# Editing a minibinder against 6-phosphogluconolactonase

The starting design was a 71-residue minibinder set along an exposed strand of 6-phosphogluconolactonase, a pentose phosphate pathway enzyme, here from Actinomycetota.

Target sequence: MSLSIEVLDDPASVCAQMLSGAAAAGPGGGAQIVLAGGSTPRAVYEQLAGTVRAGGLDLGLTTFWFGDERCVSPEDERSNYKMVKAALLDQLGDAARLGVRRISGELGPFDAADAYEHELRAAGPPRFDLVLLGIGPDGHTASLFPDQPSLGEDARLVLGVPQAGLEPYVPRVTLTLPALALARNVVMLASGSSKARAVLAAFGPDARPDPHVPCSLLPPLVDELTVLLDPAAAARL

Starting binder: MNFDIVDVEVDDDGTITFRTRDGEILRLPIEPTDEPGRVALILAMEGLRITWYLPAAQARREKRRIARRLA

Predicted structure:
């Protein structure tokens, strides 16, 4: 286990470089990359699209999975897929050829989770080359919320979360801690002062694995964990 | 990450070394970077590395804040 925290003026740019590197270094069958929603990852996807358009990267063999999704239409403004489609996939032409594996959140949390579990299992499951995650102000990541039963899952790769712990208060579908443990690399990205307390609680000098702070559960669980922060998110470290 | 600091030393270049009760060594150097005008303030031990990329004056202020909190 290795934990690296980097406090940077532009963590999204470094994150985009890491995604580009993972995609380029993928095995002969292509890289397996898990995407997150949120405004900070949006900037990462825009930069990645720019790199591809400039001819610096070919994503043709890359498979994109999602770490979580809101149980809404993929056309809904709250959908993680809608954001990724706009910021990345539509910028690259035919997204279907990229192996995009959308979570069908519109089926509701339990049917969508069962479908995605089946899809992941049928794929091997893959060992993810890189998982991108956010950090919520309450310490959640993916849609694994503080003190919820989903944190106790020890076998399933995907769960439905009928009661989100933070806005938007709609049901979620999430990768589980066992699924995140499949990753070769986990990269967490956070910006802004609203994240500073959660970052301290998860990774600070007194931090311990604690289900009240889901991000704190990752260091003992994953092989490589990189946390990319702007100065405001790191201010309490 | 919980540190139980029992000893602190400061060397001539300003690097701070902390020892934990369990014998782990934390170091807090400031190192140059490829980006002009910016340095790396690093807190490092086995299995853990925190790096702040900052202007030099800000890195020195941040180093003092971190050292006070750990000690």
């Amino acid at each position: 286990m290795s934990l690296s925290i980097e406090v940077l003026d532009d963590p999204a740019s470094v994150c985009a470089q890491m995604l580009s590197g993972a995609a380029a270094a993928g095995p002969g069958g292509g890289a397996q990359i898990v995407l997150a929603g949120g405004s900070t990852p949006r900037a990462v996807y825009e930069q990645l699209a720019g790199t591809v358009r400039a001819g610096g990267l070919d994503l043709g063999l890359t498979t994109f999975w999602f770490g979580d999704e809101r149980c809404v239409s993929p056309e809904d403004e709250r959908s993680n897929y809608k954001m990724v489609k706009a910021a990345l996939l539509d910028q690259l032409g035919d997204a279907a050829r990229l192996g995009v594996r959308r979570i069908s959140g519109e089926l509701g949390p339990f049917d969508a989770a069962d479908a995605y579990e089946h899809e992941l299992r049928a794929a091997g499951p893959p060992r993810f080359d890189l998982v991108l995650l956010g950090i919520g102000p309450d310490g959640h990541t993916a849609s694994l919320f503080p003190d919820q039963p989903s944190l106790g899952e020890d076998a399933r790769l995907v769960l439905g979360v009928p009661q989100a712990g933070l806005e938007p208060y709609v049901p979620r579908v999430t990768l589980t801690l066992p699924a995140l443990a499949l990753a070769r690399n986990v990269v967490m990205l956070a910006s802004g002062s609203s994240k500073a307390r959660a970052v301290l609680a998860a990774f600070g000098p007194d931090a311990r694995p604690d289900p009240h702070v889901p991000c704190s559960l990752l260091p003992p669980l994953v092989d490589e964990l990189t946390v990319l922060l702007d100065p405001a998110a790191a201010a309490r470290l | 990450m919980n540190f139980d600091i029992v000893d602190v030393e400061v060397d001539d270049d300003g690097t701070i070394t902390f020892r934990t009760r369990d014998g782990e060594i934390l170091r807090l150097p400031i190192e140059p970077t490829d980006e002009p005008g910016r340095v790396a303030l690093i807190l490092a031990m086995e299995g853990l590395r925190i790096t702040w990329y900052l202007p030099a004056a800000q890195a020195r202020r941040e180093k003092r804040r971190i050292a006070r909190r750990l000690a």

Binder residues 47 to 53 paired with the target's first strand through backbone hydrogen bonds to its L3, I5 and V7. The binder's N-terminus lay against the target loop around P205, its R38 formed a salt bridge with target D9, and its R69 reached the target's C-terminal L237.

All structures and binding effects here, however plausible, were computed and never measured. Edited positions always belong to the binder.

## 1. Positions 2 and 53

The first variant changed N to S at position 2 and Y to R at position 53. N2 had a backbone bond to target P205, while Y53 bonded to target V7 and rested on L8. The variant badly underperformed in silico, with no reliable placement. Losing the ring beside a leucine may have hurt, though neither edit was tested alone.

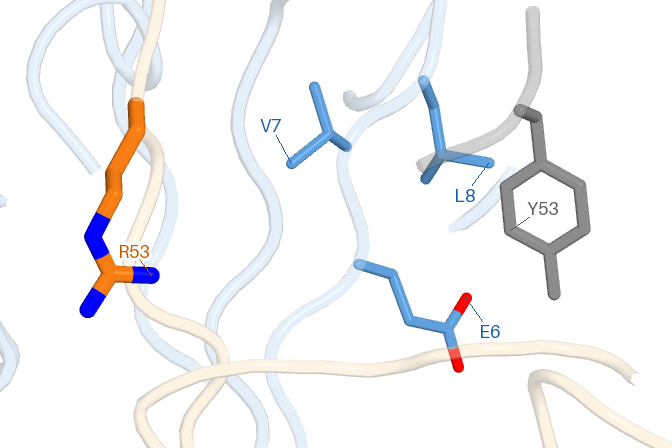
Y to R at position 53, overlaid on the earlier pose near target E6, V7 and L8, with the old side chain gray, the new one orange and target residues blue. The close-ups each come from a single predicted structure, whose polar contacts are dashed; the text goes by what most predictions agree on, which may be fewer bonds.

## 2. Position 65

R to E at position 65 altered a helix residue with no lasting target contact. The calculation favored it, making this the best design so far. E65 also stayed clear of the target. Binder L48 gained contact with target I5, while the N-terminus lost some hold on target G204 and P205. These shifts did not clearly explain the gain.

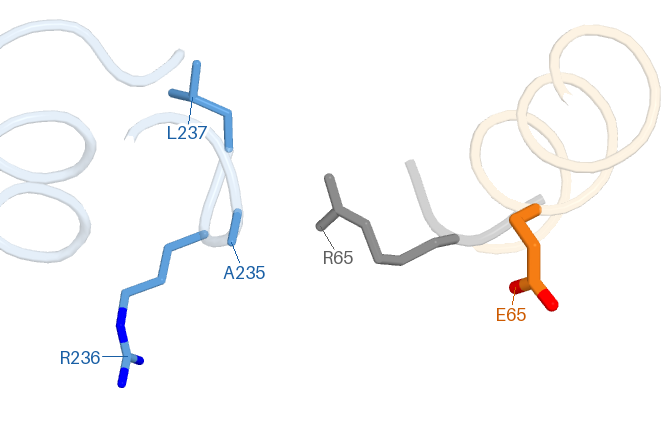
R to E at position 65, with target A235, R236 and L237.

## 3. Position 49

R49 bonded through its backbone to target L3 and I5. Changing R to Y at position 49 was predicted to diminish binding, and was dropped. Those bonds survived, so the contacts left the decline unexplained.

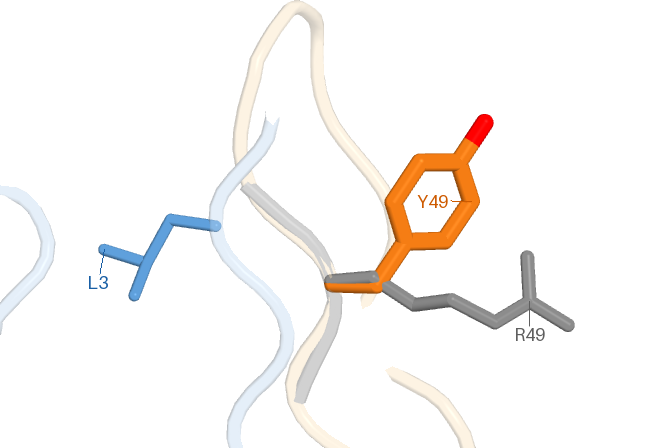
R to Y at position 49, beside target L3.

## 4. Positions 35 and 48

Next came E to R at position 35 and L to Y at position 48. E35 had no regular contact; L48 lay against target L3, I5 and P205. This variant outperformed the best design so far in silico and replaced it.

R35 grazed target L8 and V14. Y48 still met target L3 and added a hydrogen bond to the backbone of F203. Tyrosine plausibly suited this spot by combining a nonpolar ring with a polar tip, although either edit could have supplied the gain.

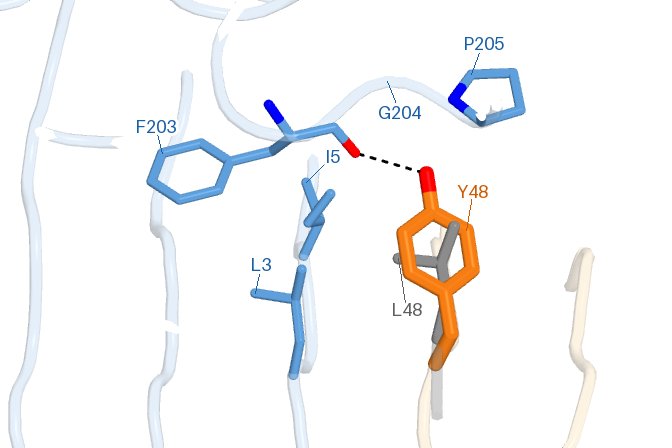
L to Y at position 48, among target L3, I5, F203, G204 and P205.

## 5. Position 65

E to R at position 65 restored the original residue where glutamate had no persistent contact. Predicted binding was essentially unchanged, and E65 stayed. R65 bonded to the backbone of target L237 and binder W52 gained contact with that residue, but Y53 lost touch with target E6. The earlier advantage of glutamate apparently depended on context.

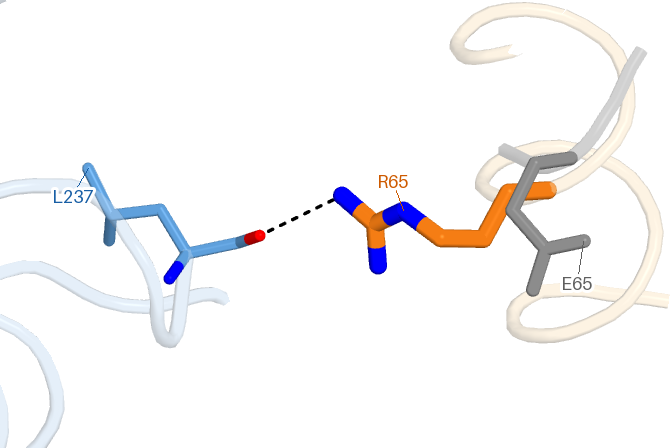
E to R at position 65, near target L237.

## 6. Positions 3 and 48

This variant combined F to I at position 3 with Y to R at position 48. F3 had rested on target P205, and Y48 had engaged target L3 and F203. The modelled interface deteriorated sharply, and both edits were discarded. R48 kept those contacts and added a bond to the target G204 backbone, but the isoleucine lost hold of the target. The extra bond perhaps could not make up for lost packing.

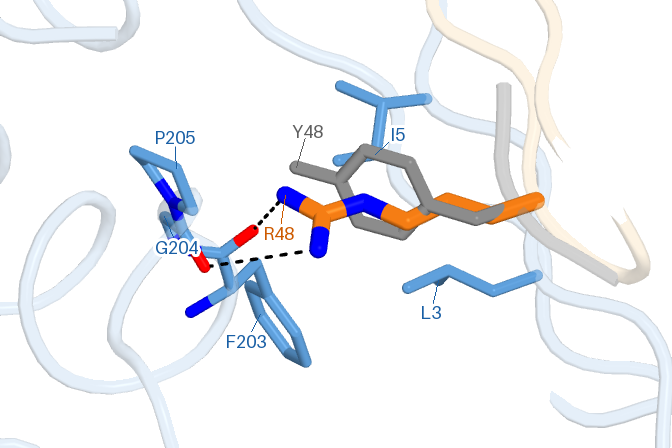
Y to R at position 48, among target L3, I5, F203, G204 and P205.

## 7. Positions 30, 48 and 49

The edits were I to V at position 30, Y to G at position 48 and R to E at position 49. I30 had no sustained contact, whereas Y48 met target L3 and F203, and R49 ran along target residues 3 to 5. The calculation strongly disfavored the variant.

The binder shifted, V30 remained uninvolved, and G48 and E49 only brushed the target's N-terminus. Glycine offers no side chain to pack and often weakens strands, which may have loosened the pairing.

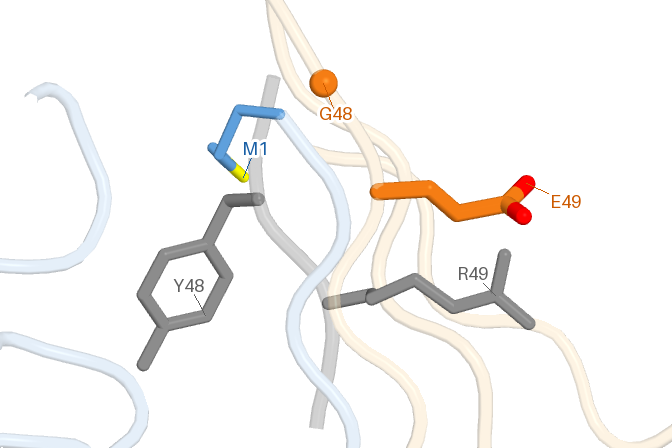
R to E at position 49 and Y to G at position 48, near target M1, with the old binder overlaid on the new pose.

## 8. Positions 1, 3 and 35

M to F at position 1 came with F to L at position 3 and R to L at position 35. Binder M1 and F3 had engaged target P205, and R35 had skimmed target L8 and V14. Binding was predicted to be far weaker. With no dependable pose, the cause could not be traced.

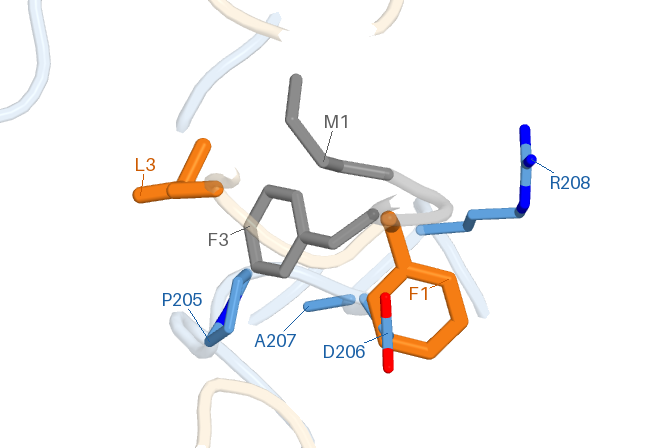
M to F at position 1 and F to L at position 3, overlaid on the earlier pose near target residues 205 to 208.

## 9. Positions 1, 50 and 53

Here the edits were M to I at position 1, I to V at position 50 and Y to W at position 53. The old residues had touched target P205, I5 and residues 6 to 8, respectively. The variant underperformed in silico and was set aside.

I1 moved its backbone bonding to target D206 and A207, V50 still met target I5, and W53 kept the V7 and L8 contacts while hydrogen bonding to target E6. The smaller valine may have packed less fully, but its effect was not isolated.

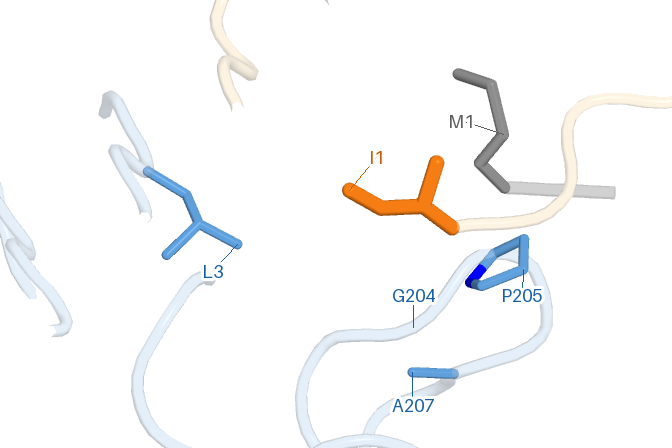
M to I at position 1, near target L3, G204, P205 and A207, with the old binder overlaid on the new pose.

## 10. Positions 48, 53 and 69

This variant made Y to Q at position 48, Y to Q at position 53 and R to Q at position 69. The tyrosines had covered target L3 and L8, and R69 lightly touched target L237. The calculation heavily disfavored the result and found no convincing placement. Removing rings from both ends of the paired strand probably cost nonpolar contact.

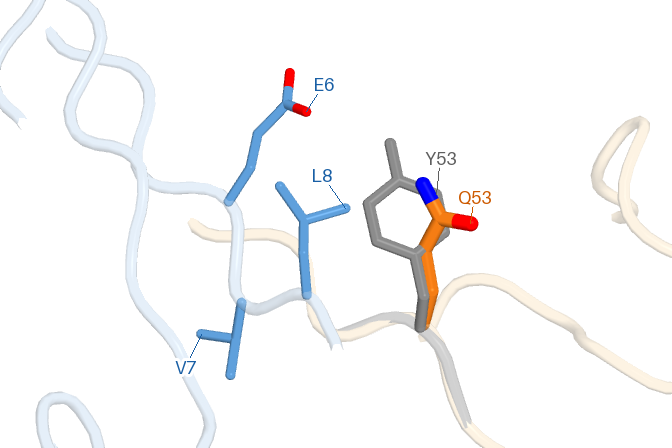
Y to Q at position 53, overlaid on the earlier pose beside target E6, V7 and L8.

## 11. Position 47

G47, in the loop entering the paired strand, made a backbone bond to target L3. G to F at position 47 was predicted to diminish binding severely, leaving no trustworthy pose. The loop may have needed glycine's small size or unusual backbone freedom.

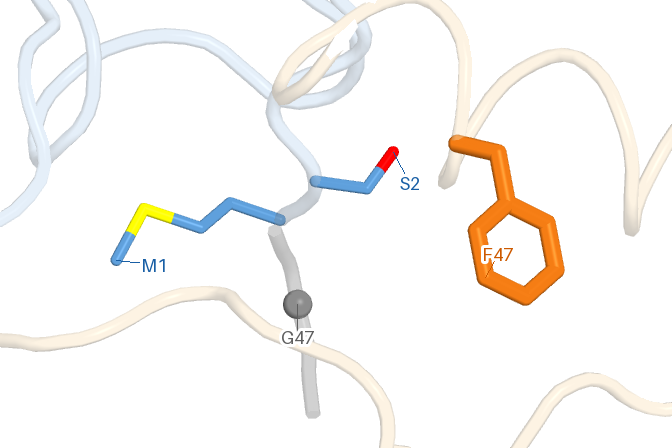
G to F at position 47, overlaid on the earlier pose near target M1 and S2.

## 12. Positions 2 and 35

N to R at position 2 accompanied R to W at position 35. N2 had only grazed target D206, as R35 had target L8 and V14. The variant was predicted to bind much more weakly and could not be placed reliably. Such faint original contacts offered little explanation.

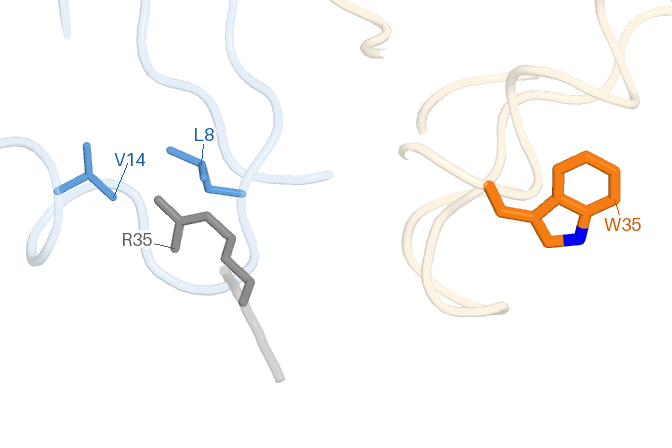
R to W at position 35, overlaid on the earlier pose near target L8 and V14.

## 13. Positions 38, 49 and 53

The edits were R to W at position 38, R to Q at position 49 and Y to F at position 53. R38 had paired with target D9, while R49 and Y53 lined the target strand. The modelled interface deteriorated drastically, with no credible pose remaining. Tryptophan cannot form the salt bridge, one possible cause among the three edits.

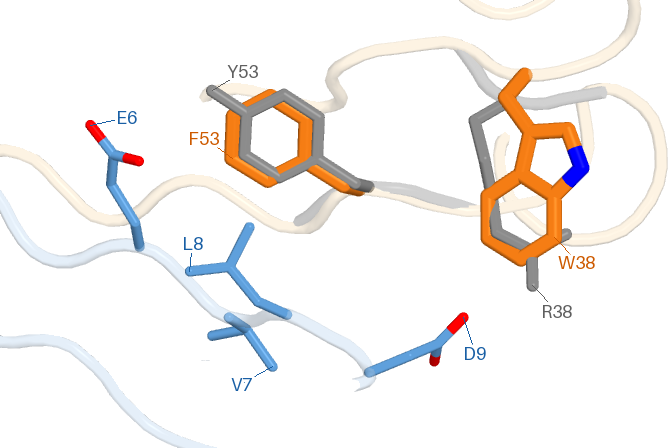
Y to F at position 53 and R to W at position 38, overlaid on the earlier pose along target residues 6 to 9.

## 14. Positions 49 and 53

R to Q at position 49 was paired with Y to H at position 53. Beyond their backbone bonds, R49 had touched target S4, and Y53 target E6 and L8. The pair underperformed by a wide margin in silico, yielding no firm placement. Both replacements were smaller and may have covered the strand less well.

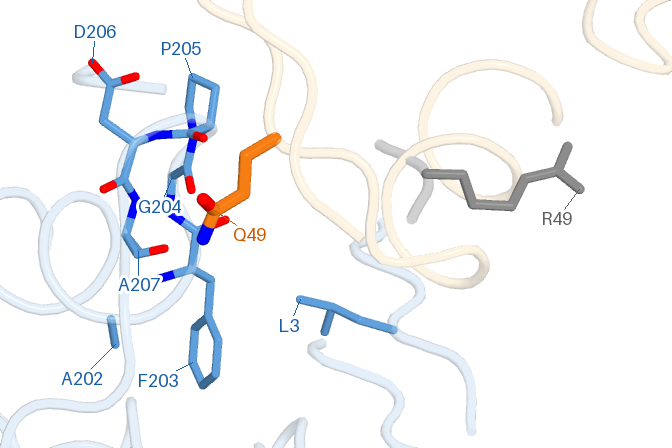
R to Q at position 49, overlaid on the earlier pose with target L3 and residues 202 to 207.

## 15. Positions 49 and 50

R to E at position 49 and I to T at position 50 altered the residues facing target L3, S4 and I5. The calculation strongly disfavored them, and the pose was uncertain. Threonine is a poorer partner for isoleucine, and glutamate added negative charge near an acidic target stretch; either could have contributed.

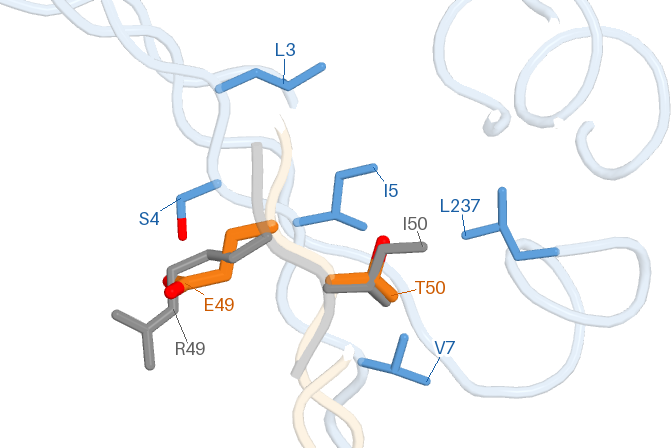
R to E at position 49 and I to T at position 50, overlaid on the earlier pose near target L3, S4, I5, V7 and L237.

## 16. Position 53

Y to E at position 53 replaced the ring lying on target E6 and L8. Predicted binding fell steeply, and no reliable complex emerged. Glutamate likely covered the leucine poorly and was repelled by E6. This single edit supported the idea that Y53 mattered in the earlier combinations.

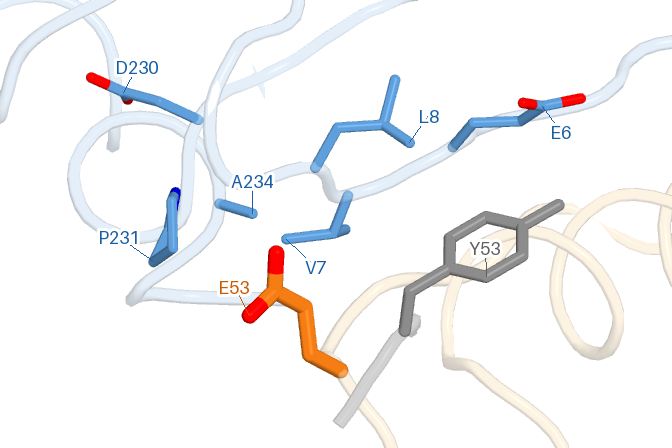
Y to E at position 53, overlaid on the earlier pose near target E6, V7, L8, D230, P231 and A234.

## 17. Positions 3, 45 and 62

This variant made F to L at position 3, M to K at position 45 and E to H at position 62. Only F3 had a steady contact, with target P205. The edits were predicted to boost binding, giving a new best design so far.

Binder L3 lay against target P205 and D206, K45 bonded to the P205 backbone, and H62 brushed target L237. Binder L43 and Y48 also gained contact with P205, and Y48 with target G204. A closer wrap around this loop probably helped, though no edit could be credited alone. The same leucine had appeared in the much poorer variant 8, so the accompanying edits mattered.

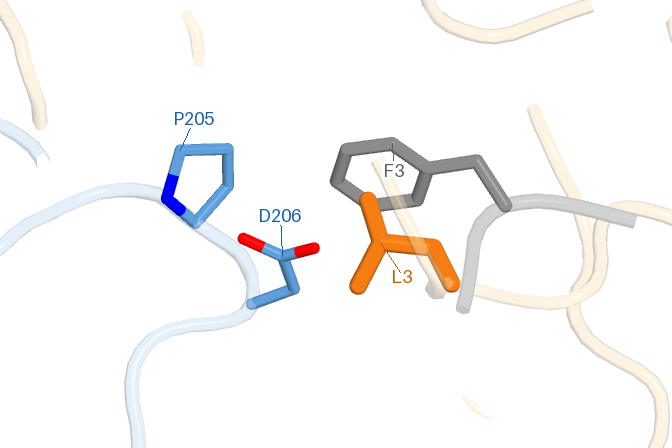
F to L at position 3, beside target P205 and D206.

## 18. Positions 2 and 47

N to M at position 2 came with G to A at position 47. The old residues had bonded through their backbones to target D206 and L3, respectively. The variant was predicted to bind far more weakly, lacked a dependable pose and was dropped. This fitted a need for glycine at 47, although the methionine could also have been responsible.

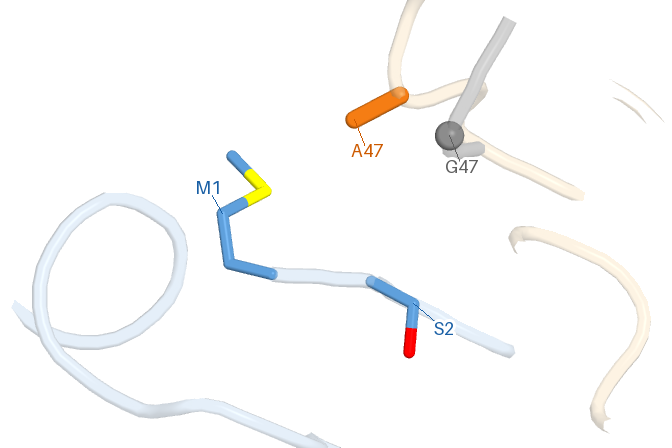
G to A at position 47, overlaid on the earlier pose near target M1 and S2.

## What this target wants

Variant 17 was the best overall, with a confidently modelled interface and far better predicted binding than the start. It carried L3, R35, K45, Y48, H62 and E65.

Final binder: MNLDIVDVEVDDDGTITFRTRDGEILRLPIEPTDRPGRVALILAKEGYRITWYLPAAQARRHKREIARRLA

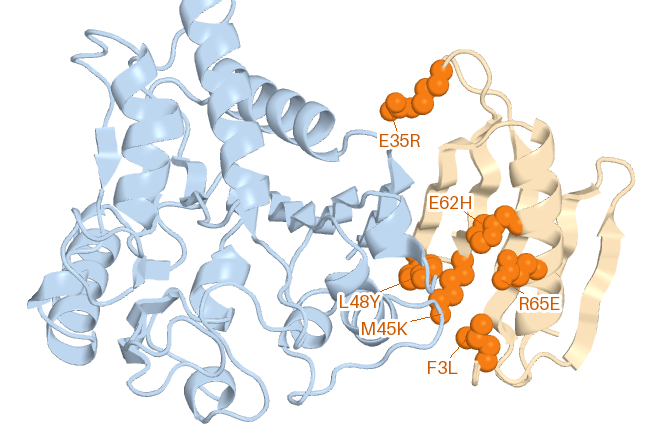
The final complex, with the target pale blue, the binder pale orange and side chains differing from the start as orange spheres.

The predictions favor a binder strand paired with target L3 through V7, entered through glycine at 47 and retaining arginine at 49. Its side chains should cover the target's nonpolar residues: Y48 on L3 and I5 while bonding to the F203 backbone, I50 and W52 on I5, V7 and L237, and Y53 on L8.

Around that strand, the best model surrounded target P205 with nonpolar binder residues at 1, 3 and 43, plus lysine at 45 to bond with its backbone. Arginines at 38 and 69 reached target D9 and the L237 backbone.

The clearest things to avoid, according to the calculations, are bulk at 47, tyrosine at 49 and an acid at 53. Variants that removed Y48, shrank I50 or broke the R38 salt bridge were also disfavored, but each carried other edits, so those warnings are less certain.